# Tuning a nanobody against an aldehyde-activating protein

The target was an aldehyde-activating protein from the bacterial order Sphingomonadales. The site combined several strands, a bit of helix and neighbouring loops, with many alanines, prolines and valines on display.

Target sequence: MTQHLEGRCLCGAISYSVAGEPAGQLVCHCRDCQRQTGSACSTIMGVPAAALTINGEPSVFQHEGESGRSVKRFFCGDCGSPLFTEAEASPGVMWVKTGTLDNPDAFTPQVHIWCVSKQSWLETGDVPAAERNP

Starting nanobody: QVQLQESGGGLVQPGGSLRLSCAASGGTSNTWAMSWVRQAPGEGREWVSSIVLKDGSTFYADSVKGRFTIARDNVKNTLYLLMDSLKSDDTAVYYCAKYDVIKEYVEVSHWGQGTQVTVSS

Backbone model:
């Protein structure tokens, strides 16, 4: 069954749609995610990058993540909304920031990663947690 | 244990065709997708094409769309890349990659050794 989702940045200059089988639904607690989102964690859903149709032109920030591997972070240059992450470890997969989905309840977290830097007040509940990548 | 073995690379003139194969041993029961990824000399790895195993959906990088076709033989656990209208820019080592779901997280779990494709004018 093909899932169809849509989303946009805060200002609407960038919108997207994706149809396809999601790869994974994660909560990432790494420090890069905290700094990049300005939040306690990043909630992300993996999809085939070519299944993502983007309207508008996101800005890109490329850097080496904590593992030393390349990461590209896509965001709206007008309003700052983080939208997507592309990691060297998963070529052809785009990680969508699920807070930008039109229906954010489509996100169901399956695992917390990088809990070595999880903020202590945040509870993971019944969802499995890993110190770093699983 | 899963192992990926590529074959079918070689030297070809521009406009030519090749078919790459990737034999997968050890099953794909926990596999989300399989992909071709290439690396030209002195460059990083570039994703080329993927097939999602559950629904058979195929995806291509813009640089190869319309020229390359990914296919999978589920019985033989073999991934193919049919390459037509080859250009010098396609010269690279082509790797087969297997994306597994491990504790609901997806990344490349296995890489093949690579097969060289050279498109020479």

Every structure and every gain or loss in binding described here was computed, and none was measured. Residues are numbered sequentially along each chain, not by an antibody scheme. Each round modified the incumbent, the best design so far, and all swaps were in the nanobody.

## Round 1: E107->Y

E107, in CDR3, only grazed target residues A89 and S90. Swapping it for tyrosine was predicted to diminish binding, so the starting design stayed. The variant could not be placed reliably, and such light original contacts offered little explanation.

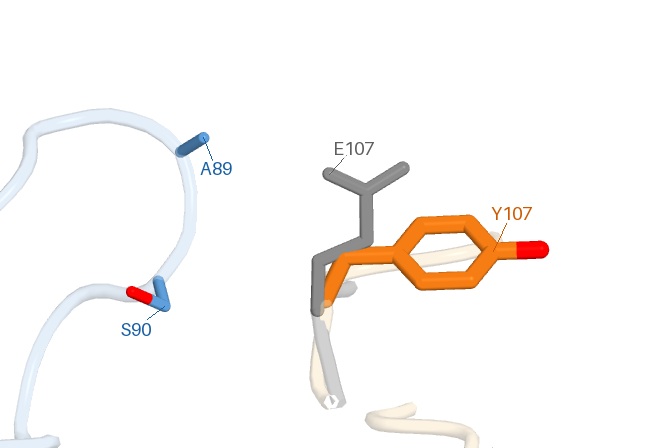
E107->Y beside target A89 and S90, with the old side chain gray, the new one orange and target residues blue. Only one of the repeated predictions is pictured each time, with dashes for its possible hydrogen bonds; only those that persist from model to model count as bonds in the text.

## Round 2: F59->R and V106->I

F59 in CDR2 rested on the target's P48, A50 and A51, while V106 in CDR3 met its A23. Predicted binding was far weaker, and the pair was dropped. No dependable structure emerged. Charged arginine may have suited the nonpolar patch poorly, though either swap could have contributed.

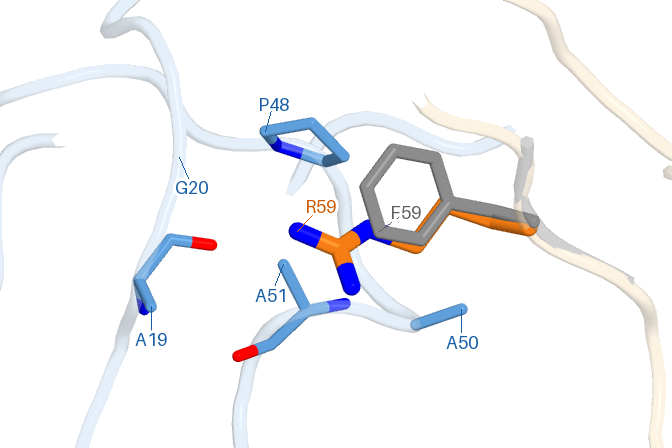
F59->R overlaid on the incumbent's pose, near target P48, A50 and A51.

## Round 3: D55->P and Y105->F

D55 in CDR2 brushed target T2 and E21, and Y105 in CDR3 nestled against target L26, I113, N133 and P134. Together the swaps were predicted to be harmful, leaving the incumbent in place. The variant's position was uncertain. Proline might have strained CDR2, but this round could not separate the two effects.

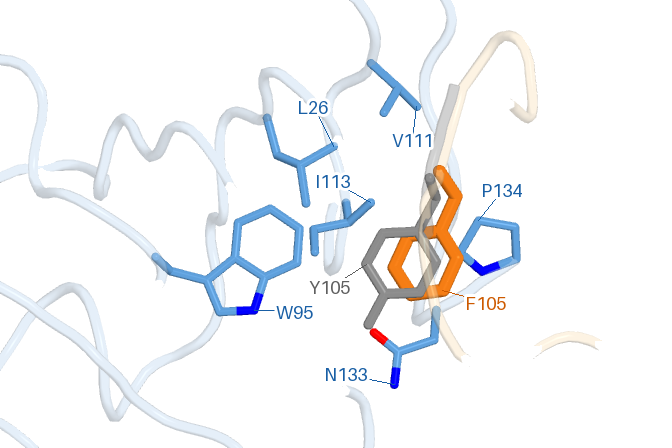
Y105->F among target L26, I113, N133 and P134.

## Round 4: Y99->D and K103->E

In CDR3, Y99 lay against target S90, P91 and V93 and hydrogen-bonded to the backbone of P91. K103 skimmed target V111 and P134. The double swap was predicted to diminish binding sharply and was discarded. No trustworthy pose was found. Burying aspartate against nonpolar residues would plausibly be costly, although the charge reversal at 103 may also have mattered.

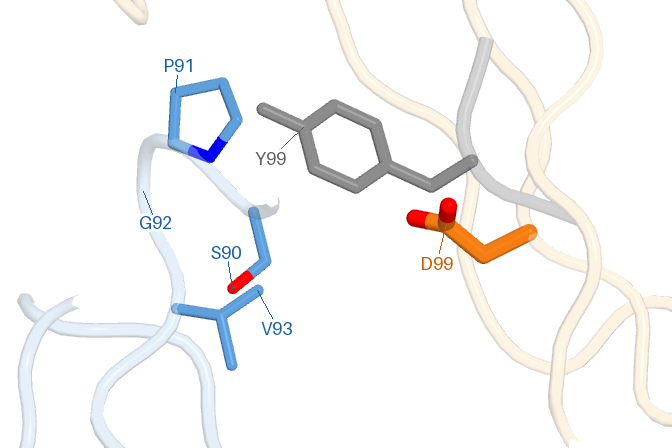
Y99->D beside target S90, P91, G92 and V93.

## Round 5: Y99->M

This time Y99 alone changed, trading its ring against target P91 for a flexible, nonpolar methionine. Predicted binding was weaker, so tyrosine stayed. The new contacts were unclear, but methionine offers neither a flat face nor a hydroxyl, suggesting that greasiness alone was not enough.

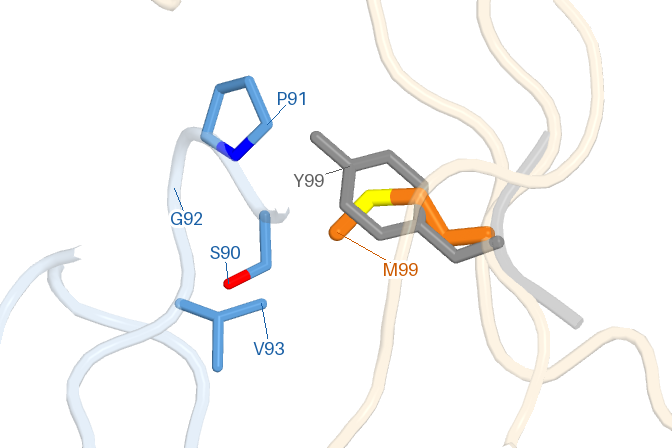
Y99->M superimposed on the incumbent's pose, with target S90 through V93.

## Round 6: E104->G and Y105->F

E104 in CDR3 leaned on target Q110, next to Y105 on the target patch around L26 and I113. This pair was predicted to boost binding, and it became the incumbent.

F105 kept the tyrosine's packing partners, so those contacts did not need the hydroxyl. G104 lightly touched target G24, Q25, L26, W95 and Q110, and the nanobody's V106 gained contact with target W95. Glycine may have let the loop settle closer. Y105->F had also appeared in the losing pair of round 3, so its companion seemed to matter, but neither swap was tested alone.

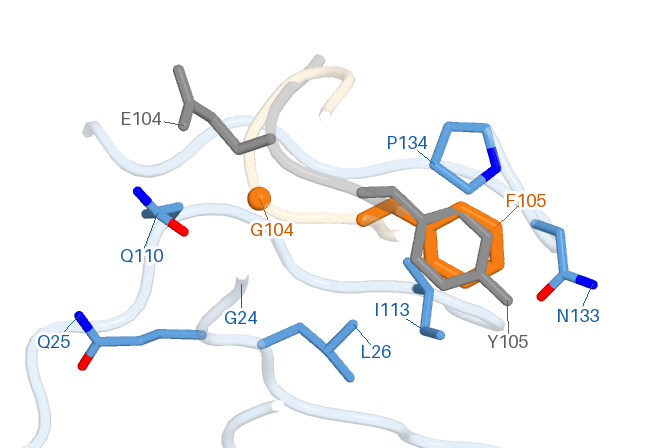
E104->G and Y105->F with target G24, Q25, L26, Q110, I113, N133 and P134.

## Round 7: W32->M and V108->Y

W32 in CDR1 covered target A23, P48 and V93, while V108 in CDR3 shared a backbone-to-backbone hydrogen bond with target A89. Predicted binding came out much weaker, and neither swap was kept. With no reliable model, losing the broad tryptophan ring and crowding the backbone bond were both possible causes.

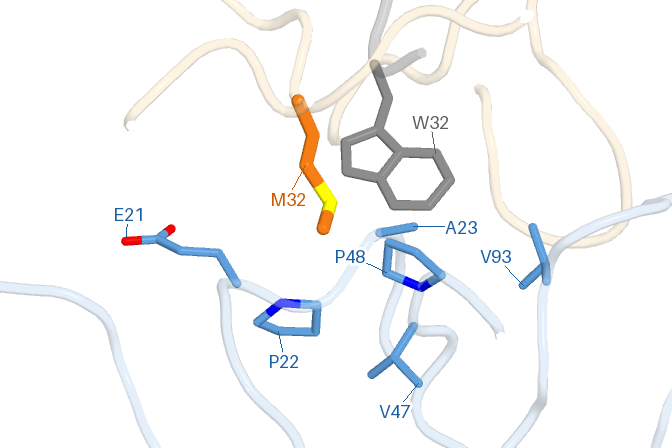
W32->M near target A23, P48 and V93.

## Round 8: Y99->F

This swap removed just the hydroxyl from Y99, the residue hydrogen-bonded to the target's P91 backbone. It was predicted to be harmful, and the incumbent held.

F99 still sat against target S90, P91 and V93, but the hydrogen bond was gone. Elsewhere, V106 gained a backbone hydrogen bond to target S90, and V108 gained contact with target P91. These apparently did not make up for the missing hydroxyl.

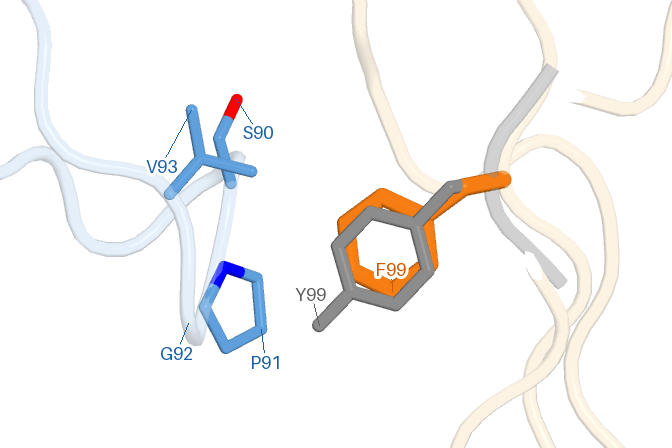
Y99->F against target S90, P91, G92 and V93.

## Round 9: F59->I

F59, lying across target P48, A50 and A51, became isoleucine. The swap was predicted to diminish binding greatly and was set aside. The complex could not be modelled with confidence. Since isoleucine is also hydrophobic, shape may have been the problem, with a branched side chain fitting poorly where a flat ring had been.

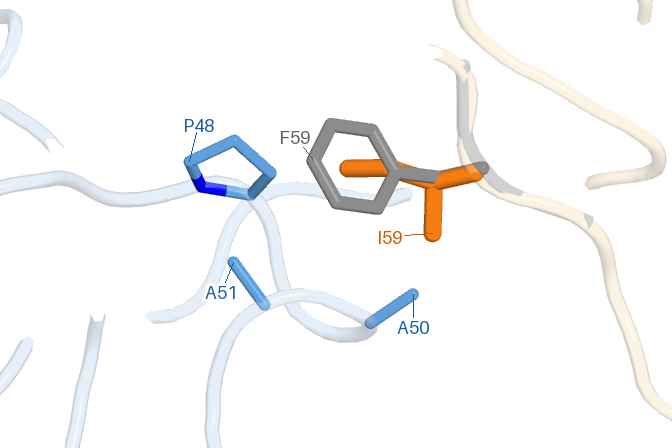
F59->I laid onto the incumbent's pose beside target P48, A50 and A51.

## Round 10: V52->Y

V52 in CDR2 made only glancing contact with target P48. With tyrosine there, predicted binding was weaker, so valine remained. Y52 just reached target E21 instead, suggesting that the larger side chain found no snug place to sit.

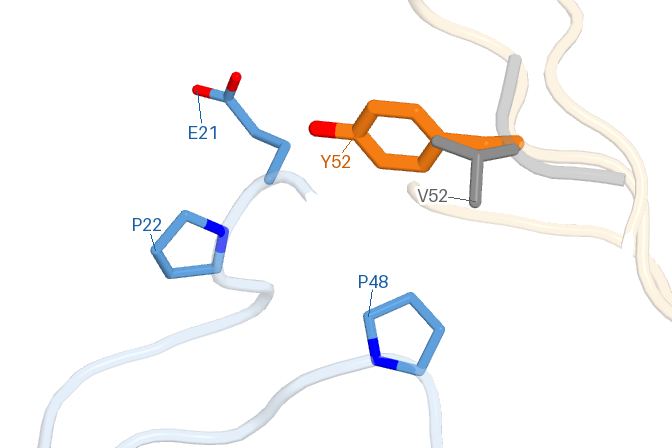
V52->Y near target E21, P22 and P48.

## Round 11: W32->P and F59->G

Both aromatics touched target P48, with W32 also covering the target's A23 and V93, and F59 its A50 and A51. Replacing them was predicted to be harmful, and the incumbent was unchanged.

P32 retained only target A23, and G59 scarcely reached target A50. The nanobody's A33, W47 and V52 picked up target P48, A49 and A50, respectively, while Y99 lost target S90. That repacking may have cushioned the loss, though the contacts did not fully explain why the setback was smaller than for F59->I.

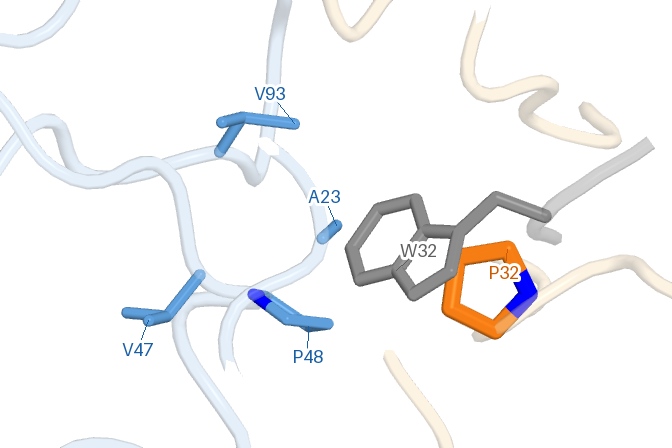
W32->P with target A23, V47, P48 and V93.

## Round 12: Y99->S

Serine kept a hydroxyl at position 99 but removed the ring that met target S90, P91 and V93. Predicted binding was far weaker, and the swap was rejected. No convincing pose resulted. Serine was probably too short to fill the space or put its hydroxyl where tyrosine's had been.

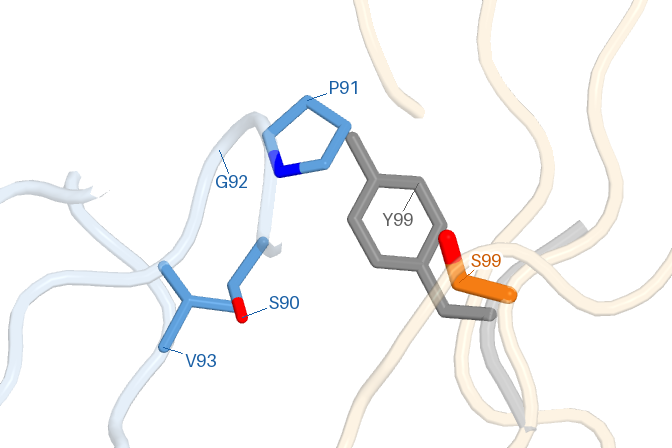
Y99->S next to target S90 through V93.

## Round 13: K103->H

In the incumbent, K103 in CDR3 made faint contact with target Q110 and V111. Histidine was predicted to be helpful and was carried forward. H103 settled against target V111, perhaps because a compact ring offered a better packing surface than flexible lysine.

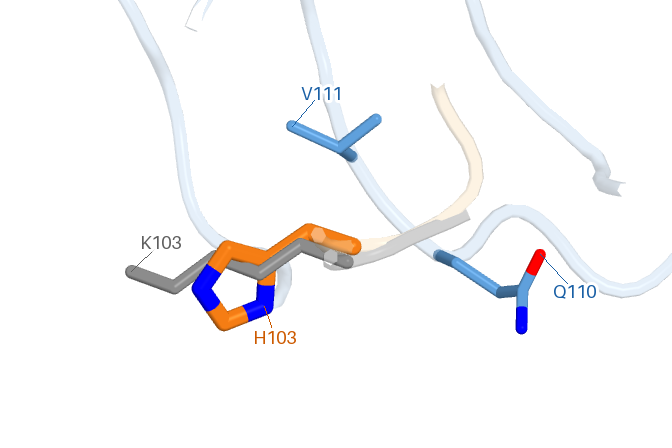
K103->H beside target Q110 and V111.

## Round 14: V101->N

V101, also in CDR3, hardly touched target A23. Predicted binding was stronger with asparagine, which joined the incumbent. N101 formed a hydrogen bond to the backbone of target A23. The likely gain came from replacing a marginal contact with a directed polar one, since even a nonpolar residue has a polar backbone.

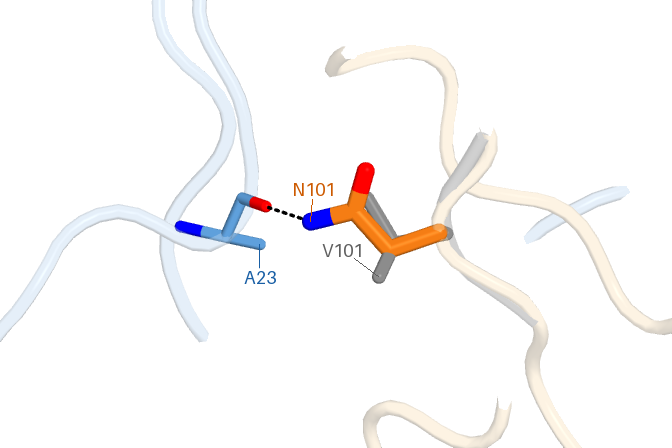
V101->N next to target A23.

## Round 15: Y99->N

Asparagine next replaced Y99, which still had both its packing on target S90, P91 and V93 and its hydrogen bond. The swap was predicted to be very harmful and was not adopted.

N99 kept a hydrogen bond to the target's P91 backbone, and V106 gained a backbone hydrogen bond to target S90, but the ring's packing disappeared. Alongside the milder loss from Y99->F, this suggested that both features counted and that packing counted more.

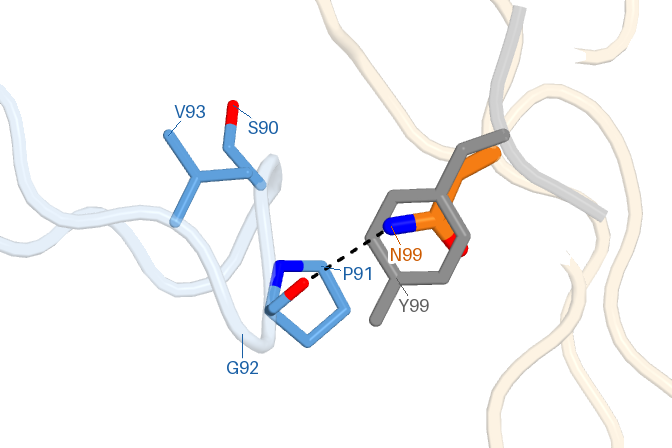
Y99->N with target S90, P91, G92 and V93.

## The final design: V101->N, K103->H, E104->G and Y105->F

The best design was the incumbent from round 14, with all four swaps in CDR3. Its predicted binding was far stronger than the start's, and its modelled interface was moderately confident.

Final nanobody: QVQLQESGGGLVQPGGSLRLSCAASGGTSNTWAMSWVRQAPGEGREWVSSIVLKDGSTFYADSVKGRFTIARDNVKNTLYLLMDSLKSDDTAVYYCAKYDNIHGFVEVSHWGQGTQVTVSS

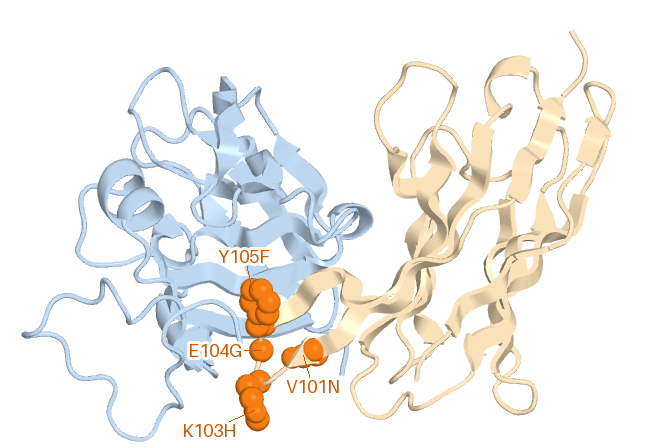
The final complex, with the target pale blue, the nanobody pale orange and side chains that differ from the start as orange spheres.

## What this target wants

The predictions favor aromatic rings over the target's small nonpolar residues. On the nanobody, that means W32 and F59 around target P48, and Y99 against target P91, which framework residues V37, W47 and W111 also contact. Tyrosine beat every alternative tried at 99, probably because it supplies both a ring and a hydrogen bond.

Along CDR3, the predictions favor an amide at 101 to meet the target's A23 backbone and a compact ring at 103 against target V111. They also favor glycine at 104 paired with phenylalanine at 105, by target L26 and I113. V106 adds nonpolar contact, and V108 bonds through its backbone to target A89.

The changes to avoid are those that strip the ring from 59 or 99, remove the hydroxyl at 99, or put bulky tyrosine at 52 or 107. Replacing W32 or bringing charge onto the nonpolar patches also looks unfavorable, though that evidence comes only from paired swaps.